Designing an antibody Fv against ribosome-binding factor A

The target is ribosome-binding factor A from an unclassified Helicobacter: MNIKILKTQSILQEALQEALYMLDDTRLNTLNITRVKCSNGKEFAKVYLDPAPIQKEKKEAILKMLKKANNTIRQYLQTSLSWYKTPQLSYEFDNSLENINKLESIFKQIKQKQENKGENRNKK

The starting Fv, with its heavy chain (HC) and light chain (LC) each numbered sequentially: VH: EVQLVQSGAEVKKPGASVKVSCKASGFRSTKYFIHWVRQRPGQGLEWIGWIFTGNGNTMFDPKFQGKARITVDASISTAYLELSRLRSDDTAVYYCSRGTTKYWGQGTLVTVSS VL: AVVMTQTPLSLPVTLGQPASISCKSSQSHVEDDGDVERNWFQQRPGQSPKRLIYLVDVLDSGVPDRFSGSGSGTDFTLKISRVEAEDLGVYYCWQLRGNTATFGQGTKLEIK

Backbone model:
Amino acid sequence: MNIKILKTQSILQEALQEALYMLDDTRLNTLNITRVKCSNGKEFAKVYLDPAPIQKEKKEAILKMLKKANNTIRQYLQTSLSWYKTPQLSYEFDNSLENINKLESIFKQIKQKQENKGENRNKK
Amino acid sequence: EVQLVQSGAEVKKPGASVKVSCKASGFRSTKYFIHWVRQRPGQGLEWIGWIFTGNGNTMFDPKFQGKARITVDASISTAYLELSRLRSDDTAVYYCSRGTTKYWGQGTLVTVSS
Amino acid sequence: AVVMTQTPLSLPVTLGQPASISCKSSQSHVEDDGDVERNWFQQRPGQSPKRLIYLVDVLDSGVPDRFSGSGSGTDFTLKISRVEAEDLGVYYCWQLRGNTATFGQGTKLEIK
């Protein structure tokens, strides 16, 4: 694992979170970045957003707004980091926690069905 | 609660300089862009430039390069526009704006006359 | 240098009727609407500009829903579905591309 890219991703995550706070729209300035994945040459960065506080039906609209605000966000990055070139940005909601919760729910349902079958077998 | 308050009207002679202030209050973020905009009598809005308060970096429309200087005193949340070698056609209302141009100061009239 | 051209420059209207204002950038947009930021401002006589629409089509809070924005590429439009007396004034389009911003010339909305 490249320590330089991990440090770059941490710097980007902080600066991007500041850039979002700077926006004057509560749909955007309350978003939380969970992680940033950056290419080795800093050409591209994918920005992952916490889905938990966001209604499912509003997520696509938020992503479209972030795409429209790309210039403002990249201007903040370029100016605050004093980088000659900033990465192209893409955004998506981070489904990692949602997927974990879904798996836990499935395992809970399986365990509950196994306990019910065991109880019925004993009554035979 | 959030507001931009600008300094009062100024009257100057040609060749003089003027410094207009813009104080920000009530905002949560301390790192942001302040834009300066000119409006000459009976005319439209003209973008002059911006300053980023986090590090003092600036950018200008080419026609104001060398004419305008933008600075910030972050300790008092105040940005400044300084115009040099004033001419009568610099007579205008000067506005500051913050955010993604959401918030505007009340404007400062600068009159340049002999 | 980028020029933002508004049409019309003067727009006489009858109260209750629709109005439409067009803005065109002189510089060809390369690929993506996110490469530039586009806003609309209203200015009443003696007042500071007021932002109505940002990001092409997002209405600011407190702005009546009779205002709408649209557009892509070099062309974008402000529409008022039914003009009311408080809508009279001058409207400006605005573009931030990279690090530089440009206003259109303004459109004066006035009673016929």

All structures here are computed rather than measured, as is every verdict on whether a replacement strengthens, weakens or maintains binding.

Trial 1. HC G99->S and LC V58->L together are predicted to boost binding. In CDR-H3, HC G99 only grazes target D24, whereas serine rests against target M22. Nearby, HC R98 gains a hydrogen bond to the backbone of target M22, and HC T100 settles against target L23. In CDR-L2, the longer leucine keeps valine's hydrophobic contact with target M65. Closer packing probably explains the gain, though either replacement could be responsible. Both are carried forward.

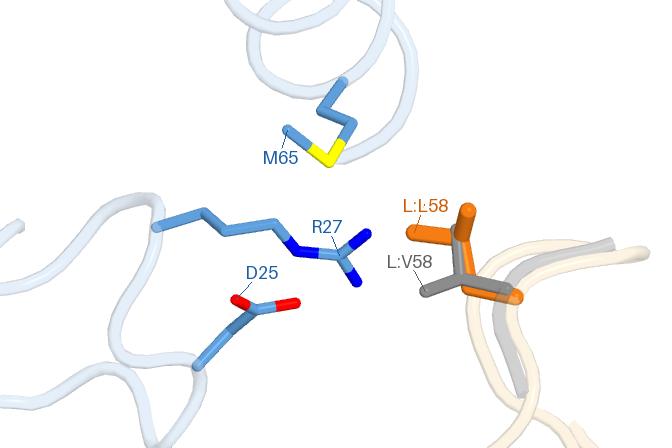
LC V58->L beside target D25, R27 and M65, with the old side chain gray, the new one orange and target residues blue. Throughout, dashed lines are the polar contacts of just the one model drawn; the text goes by what most predictions agree on, which may be fewer bonds.

Trial 2. The set HC F52->Y, HC N57->Q, HC R98->V and LC L55->Y is predicted to diminish binding. Both tyrosines keep their predecessors' packing, and HC Y52 adds a hydrogen bond to target Y76. However, glutamine loses HC N57's bond to the backbone of target T79, and valine cannot form HC R98's salt bridge with target D24 or its bond to target M22. Other CDR-H3 contacts fade too, probably outweighing a new salt bridge from LC R51 to target D24. The trial 1 design stays.

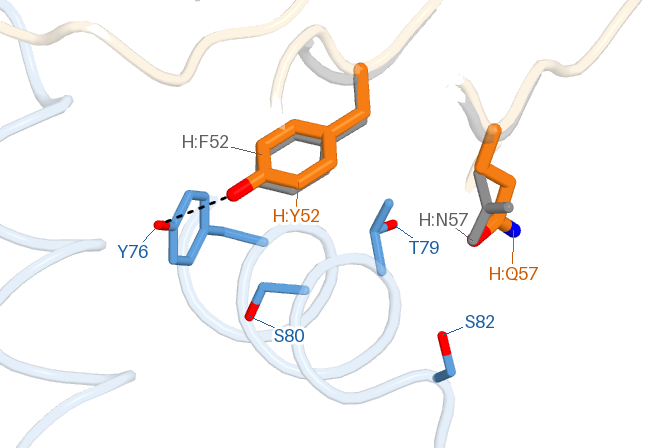
HC F52->Y and HC N57->Q near target Y76, T79, S80 and S82.

Trial 3. Pairing HC F52->V with LC Y54->R is predicted to diminish binding sharply. No reliable complex emerges, so only the former contacts offer clues. HC F52, in CDR-H2, lies against target Y76, T79 and S80, a surface that valine would cover less fully. The framework residue LC Y54 hydrogen-bonds to target D25 and R27, and an arginine there might be repelled by the latter. Neither replacement is kept.

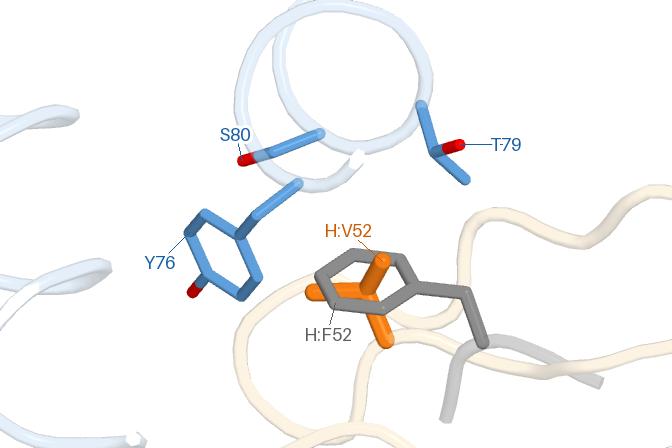
HC F52->V with target Y76, T79 and S80.

Trial 4. With HC R98->E, LC L55->I, LC D57->P and LC L96->D, predicted binding is greatly diminished, and the Fv's placement becomes uncertain. Glutamate reverses the charge that pairs with target D24, while proline removes the carboxylate that pairs with target K68. Isoleucine reshapes a side chain lying against target K68 and A69, and aspartate adds charge at a marginal contact. Losing the salt bridges is a plausible cause, and the set is dropped.

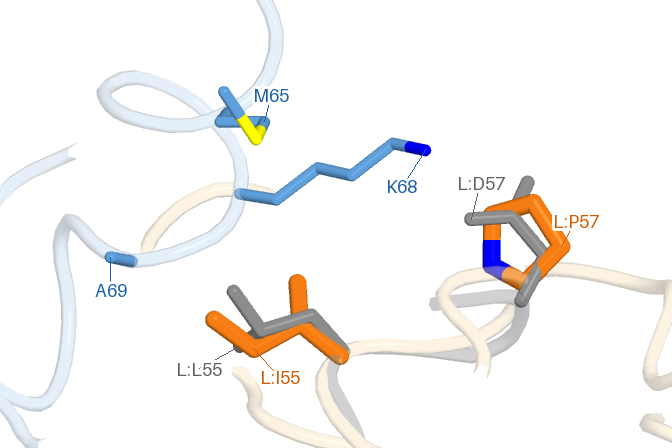
LC L55->I and LC D57->P, laid onto the earlier design's pose, near target M65, K68 and A69.

Trial 5. HC F52->Y combined with LC Y54->F is predicted to diminish binding severely. One ring gains a hydroxyl and the other loses one, yet no dependable pose remains. Tyrosine at HC 52 is accommodated in trial 2, so suspicion falls on LC F54, which lacks the hydroxyl for bonding to target D25 and R27. That is only an inference, since neither replacement is tested alone. The best design so far stands.

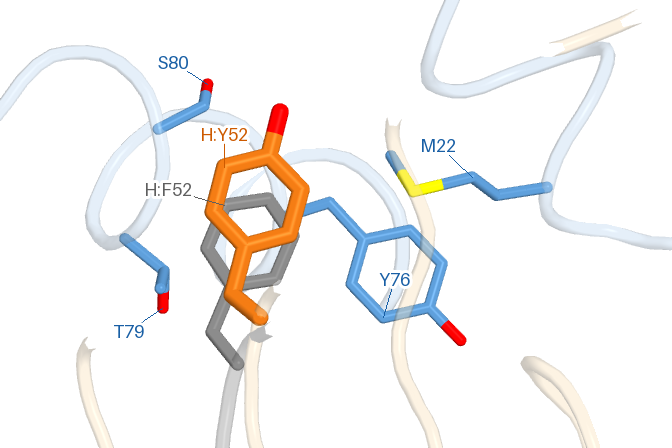
HC F52->Y among target M22, Y76, T79 and S80.

Trial 6. Making HC F33->K, HC S99->V, LC D32->Y and LC R97->L is predicted to diminish binding steeply, leaving the complex unresolved. HC F33, in CDR-H1, nestles among target M22, Q75, Y76 and T79, where a flexible, charged lysine is probably a poor substitute for a ring. Branched valine may also crowd the spot where HC S99 meets target M22. The two LC positions have little or no contact to lose. All four replacements are discarded.

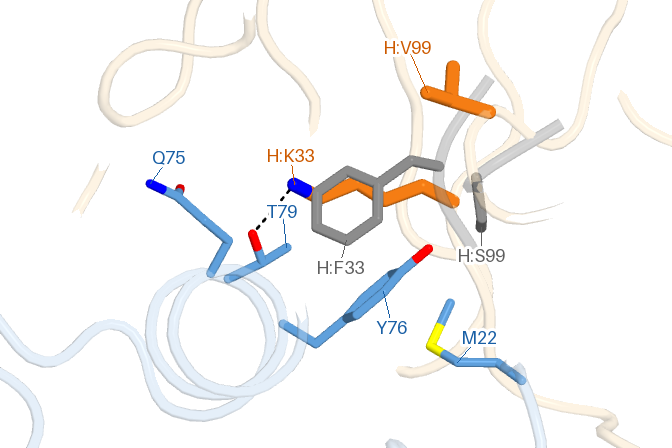
HC F33->K and HC S99->V with target M22, Q75, Y76 and T79.

Trial 7. The replacements HC K31->A, HC F52->A, HC N57->L and LC E37->S are predicted to diminish binding greatly. There is no trustworthy pose to inspect. HC K31 is only a glancing contact, but alanine at HC 52 removes the ring covering target Y76, T79 and S80. Leucine cannot reproduce HC N57's hydrogen bond to target T79, and serine may be too short to reach target T72 as LC E37 does. The losses may add up, and nothing is retained.

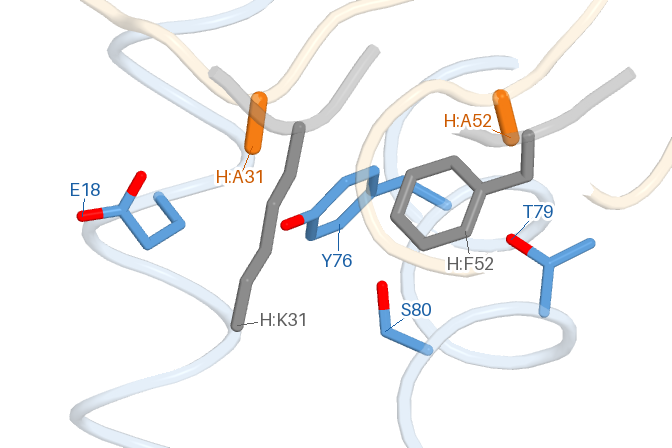
HC K31->A and HC F52->A near target E18, Y76, T79 and S80.

Trial 8. When HC S99->G, HC T100->N, LC R97->I and LC G98->N are combined, predicted binding diminishes markedly and no convincing complex forms. Glycine gives up the side chain touching target M22, and asparagine alters a threonine that touches target L23 and hydrogen-bonds to target D24. In CDR-L3, LC R97 hardly meets the target, but LC G98 bonds through its backbone to target N71, an arrangement that an added side chain might disturb. The trial 1 design remains in place.

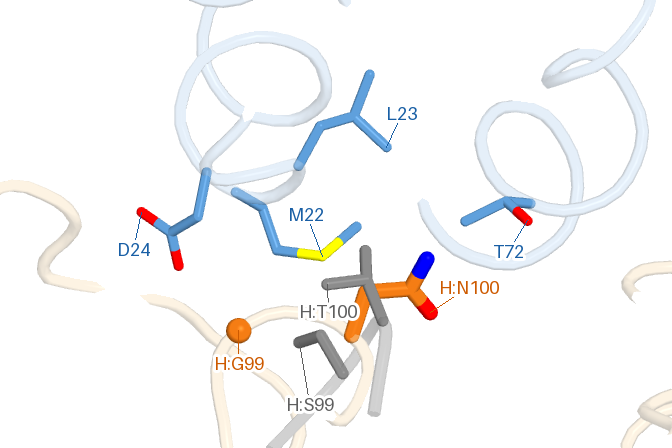
HC T100->N and HC S99->G with target M22, L23, D24 and T72.

Trial 9. HC F52->N together with HC Y103->W is predicted to diminish binding substantially. The variant cannot be placed with confidence. Small, polar asparagine would offer target Y76, T79 and S80 less packing surface than phenylalanine does, while tryptophan may be too bulky where HC Y103 leans on target D24. The effects cannot be separated, and both replacements are set aside.

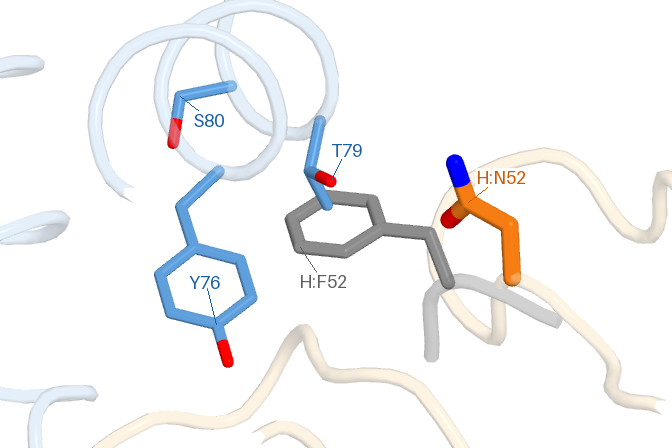
HC F52->N facing target Y76, T79 and S80.

Trial 10. The set HC R28->K, HC K102->R, LC D35->N and LC L96->N is predicted to boost binding. HC K28 keeps the packing on target Y21 and adds a hydrogen bond to the backbone of target N29. HC R102 likewise stays against target D24 and now bonds to its backbone. LC N35 gives up aspartate's links to target N70 and R74 for packing and a backbone hydrogen bond with target N71, while LC N96 remains peripheral.

Neighbors adjust as well. HC T100 shifts its hydrogen bond from target D24 to the backbone of target L23, LC G98 shifts its own from target N71 to Q75, and HC R98 lets go of target M22. The rearranged network may fit better overall, but no single replacement can be credited. All four enter the best design so far.

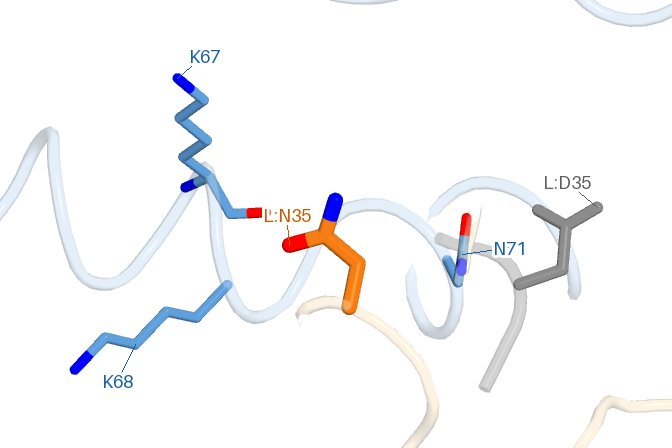
LC D35->N near target K67, K68 and N71, with the old binder laid onto the new pose.

Trial 11. LC H29->L with LC V36->T is predicted to diminish binding sharply. In CDR-L1, LC H29 has no lasting target contact and LC V36 merely brushes target N71. Neither new residue engages the target, and the pose shifts. Direct contacts do not explain so large a loss, although these residues may help shape the loop. The pair is not kept.

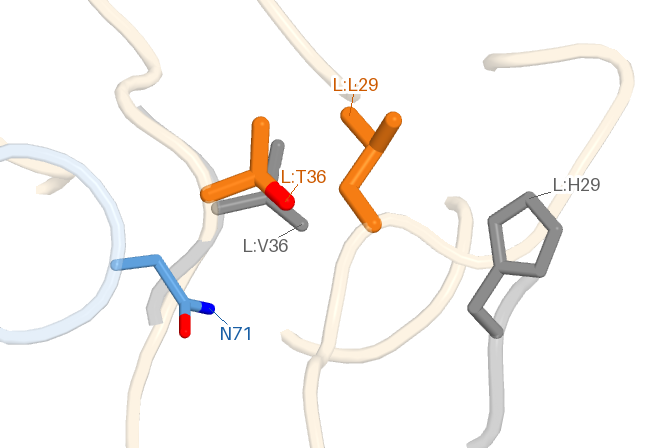
LC V36->T and LC H29->L near target N71.

Trial 12. Introducing HC N57->P and LC D57->Y is predicted to diminish binding. The Fv adopts a different pose, in which the proline meets target M1 and L6, whereas HC N57 had only skimmed target T79. Tyrosine forfeits LC D57's salt bridge with target K68 and finds no stable partner. The missing charge, proline's restricted backbone or both may account for the move. The trial 10 design stays.

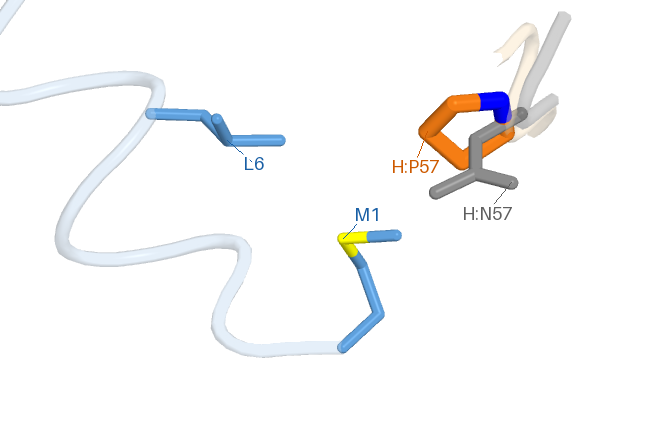
HC N57->P beside target M1 and L6, with the old binder laid onto the new pose.

Trial 13. For HC S99->G plus LC D57->E, the prediction is diminished binding. Glutamate preserves the salt bridge with target K68 and also packs against that lysine. Glycine, however, only grazes target M22, and LC G98 loses its backbone bond to target Q75. Weaker packing at HC 99 is a reasonable explanation, though the longer acid could contribute. Neither replacement goes forward.

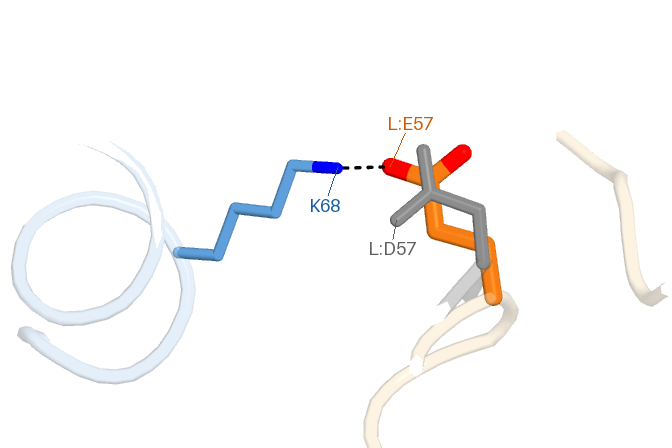
LC D57->E with target K68.

Trial 14. HC S99->G and LC L58->V, which undo trial 1, are predicted to diminish binding greatly. Glycine again hardly reaches target M22, and HC T100 loses both its packing and its hydrogen bond with target L23. Valine now makes only faint contact with target M65. The drop exceeds that of trial 13, which shares the glycine, suggesting that leucine's reach matters too. HC S99 and LC L58 are retained.

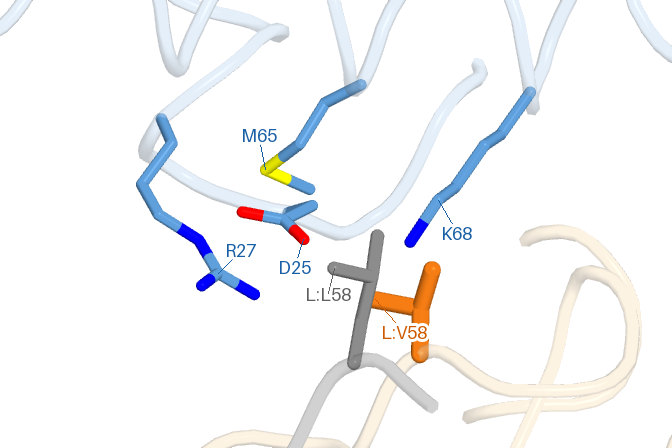
LC L58->V among target D25, R27, M65 and K68.

Trial 15. The combination HC T30->V, HC K31->E, HC F33->R and HC S99->T is predicted to diminish binding severely. Valine remains marginal near target E18, HC E31 gains a backbone hydrogen bond to target Y76, and HC T99 still touches target M22. Arginine trades HC F33's broad packing on target M22, Q75, Y76 and T79 for a hydrogen bond to T79, and LC G98 releases target Q75. Small gains elsewhere do not compensate. As in trial 6, exchanging this ring for a charge is the likeliest culprit, and the set is dropped.

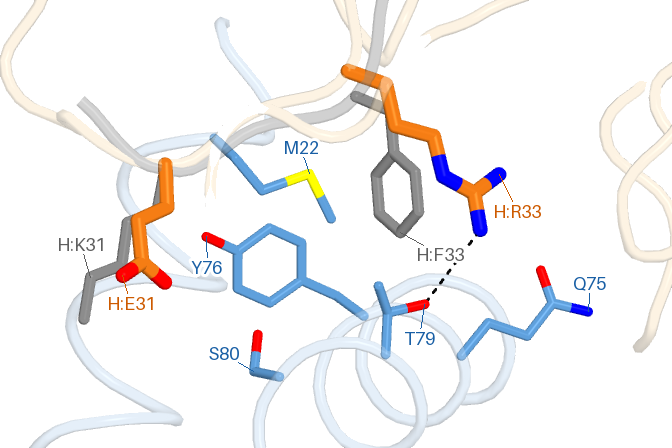
HC F33->R and HC K31->E with target M22, Q75, Y76, T79 and S80.

Trial 16. With HC F52->S, LC D32->F, LC L55->T and LC G98->H, predicted binding diminishes steeply, and no credible pose is found. Serine removes the ring lying on target Y76, T79 and S80, and threonine shortens the side chain against target K68 and A69. Phenylalanine cannot make LC D32's side-chain hydrogen bonds near target N71, while histidine may crowd the backbone contact with target Q75. Any of these could contribute, and none is kept.

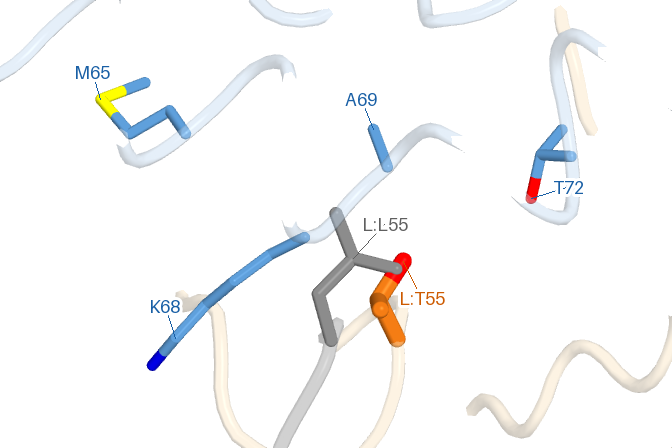
LC L55->T near target M65, K68, A69 and T72.

The best design overall comes from trial 10 and carries HC R28->K, HC G99->S, HC K102->R, LC D35->N, LC V58->L and LC L96->N. It is predicted to bind better than the starting Fv, with moderate confidence in the modelled interface.

Its sequence is: VH: EVQLVQSGAEVKKPGASVKVSCKASGFKSTKYFIHWVRQRPGQGLEWIGWIFTGNGNTMFDPKFQGKARITVDASISTAYLELSRLRSDDTAVYYCSRSTTRYWGQGTLVTVSS VL: AVVMTQTPLSLPVTLGQPASISCKSSQSHVEDDGNVERNWFQQRPGQSPKRLIYLVDLLDSGVPDRFSGSGSGTDFTLKISRVEAEDLGVYYCWQNRGNTATFGQGTKLEIK

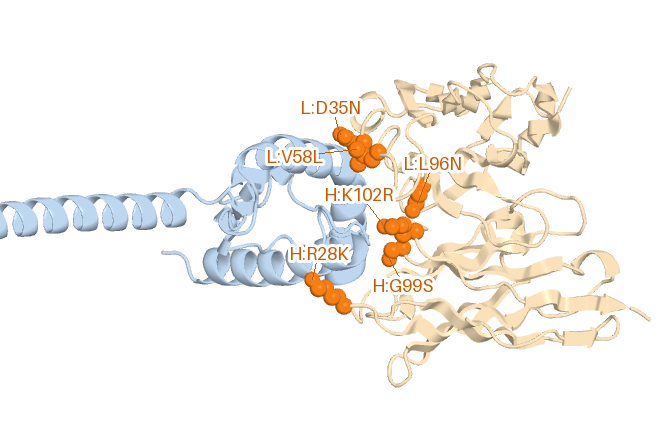
The final complex, with the target pale blue, the binder pale orange and the side chains that differ from the start as orange spheres.

What this target wants from a binder must be inferred from grouped replacements. The predictions favor aromatic side chains at HC F33, W50 and F52, covering the helical surface around target M22, Q75, Y76 and T79, with HC N55 bonding to the backbone of target T79. At target M22, L23 and D24, they favor small hydroxyl-bearing residues at HC S99 and T100, arginines at HC 98 and 102, and the ring of HC Y103. HC K28 extends the interface to target Y21 and N29.

On the light chain, the predictions favor the hydroxyl of LC Y54 toward target D25, leucines at LC 55 and 58 against target K68, A69 and M65, and an acid at LC 57 for target K68. Polar LC D32 and N35 suit target N71, and LC G98 lets the backbone approach target Q75. They argue against charge at HC 33, small residues at HC 52, glycine at HC 99, and breaking the salt bridges to target D24 and K68. Even CDR-L1 residues with little direct contact, such as LC H29 and V36, appear risky to replace.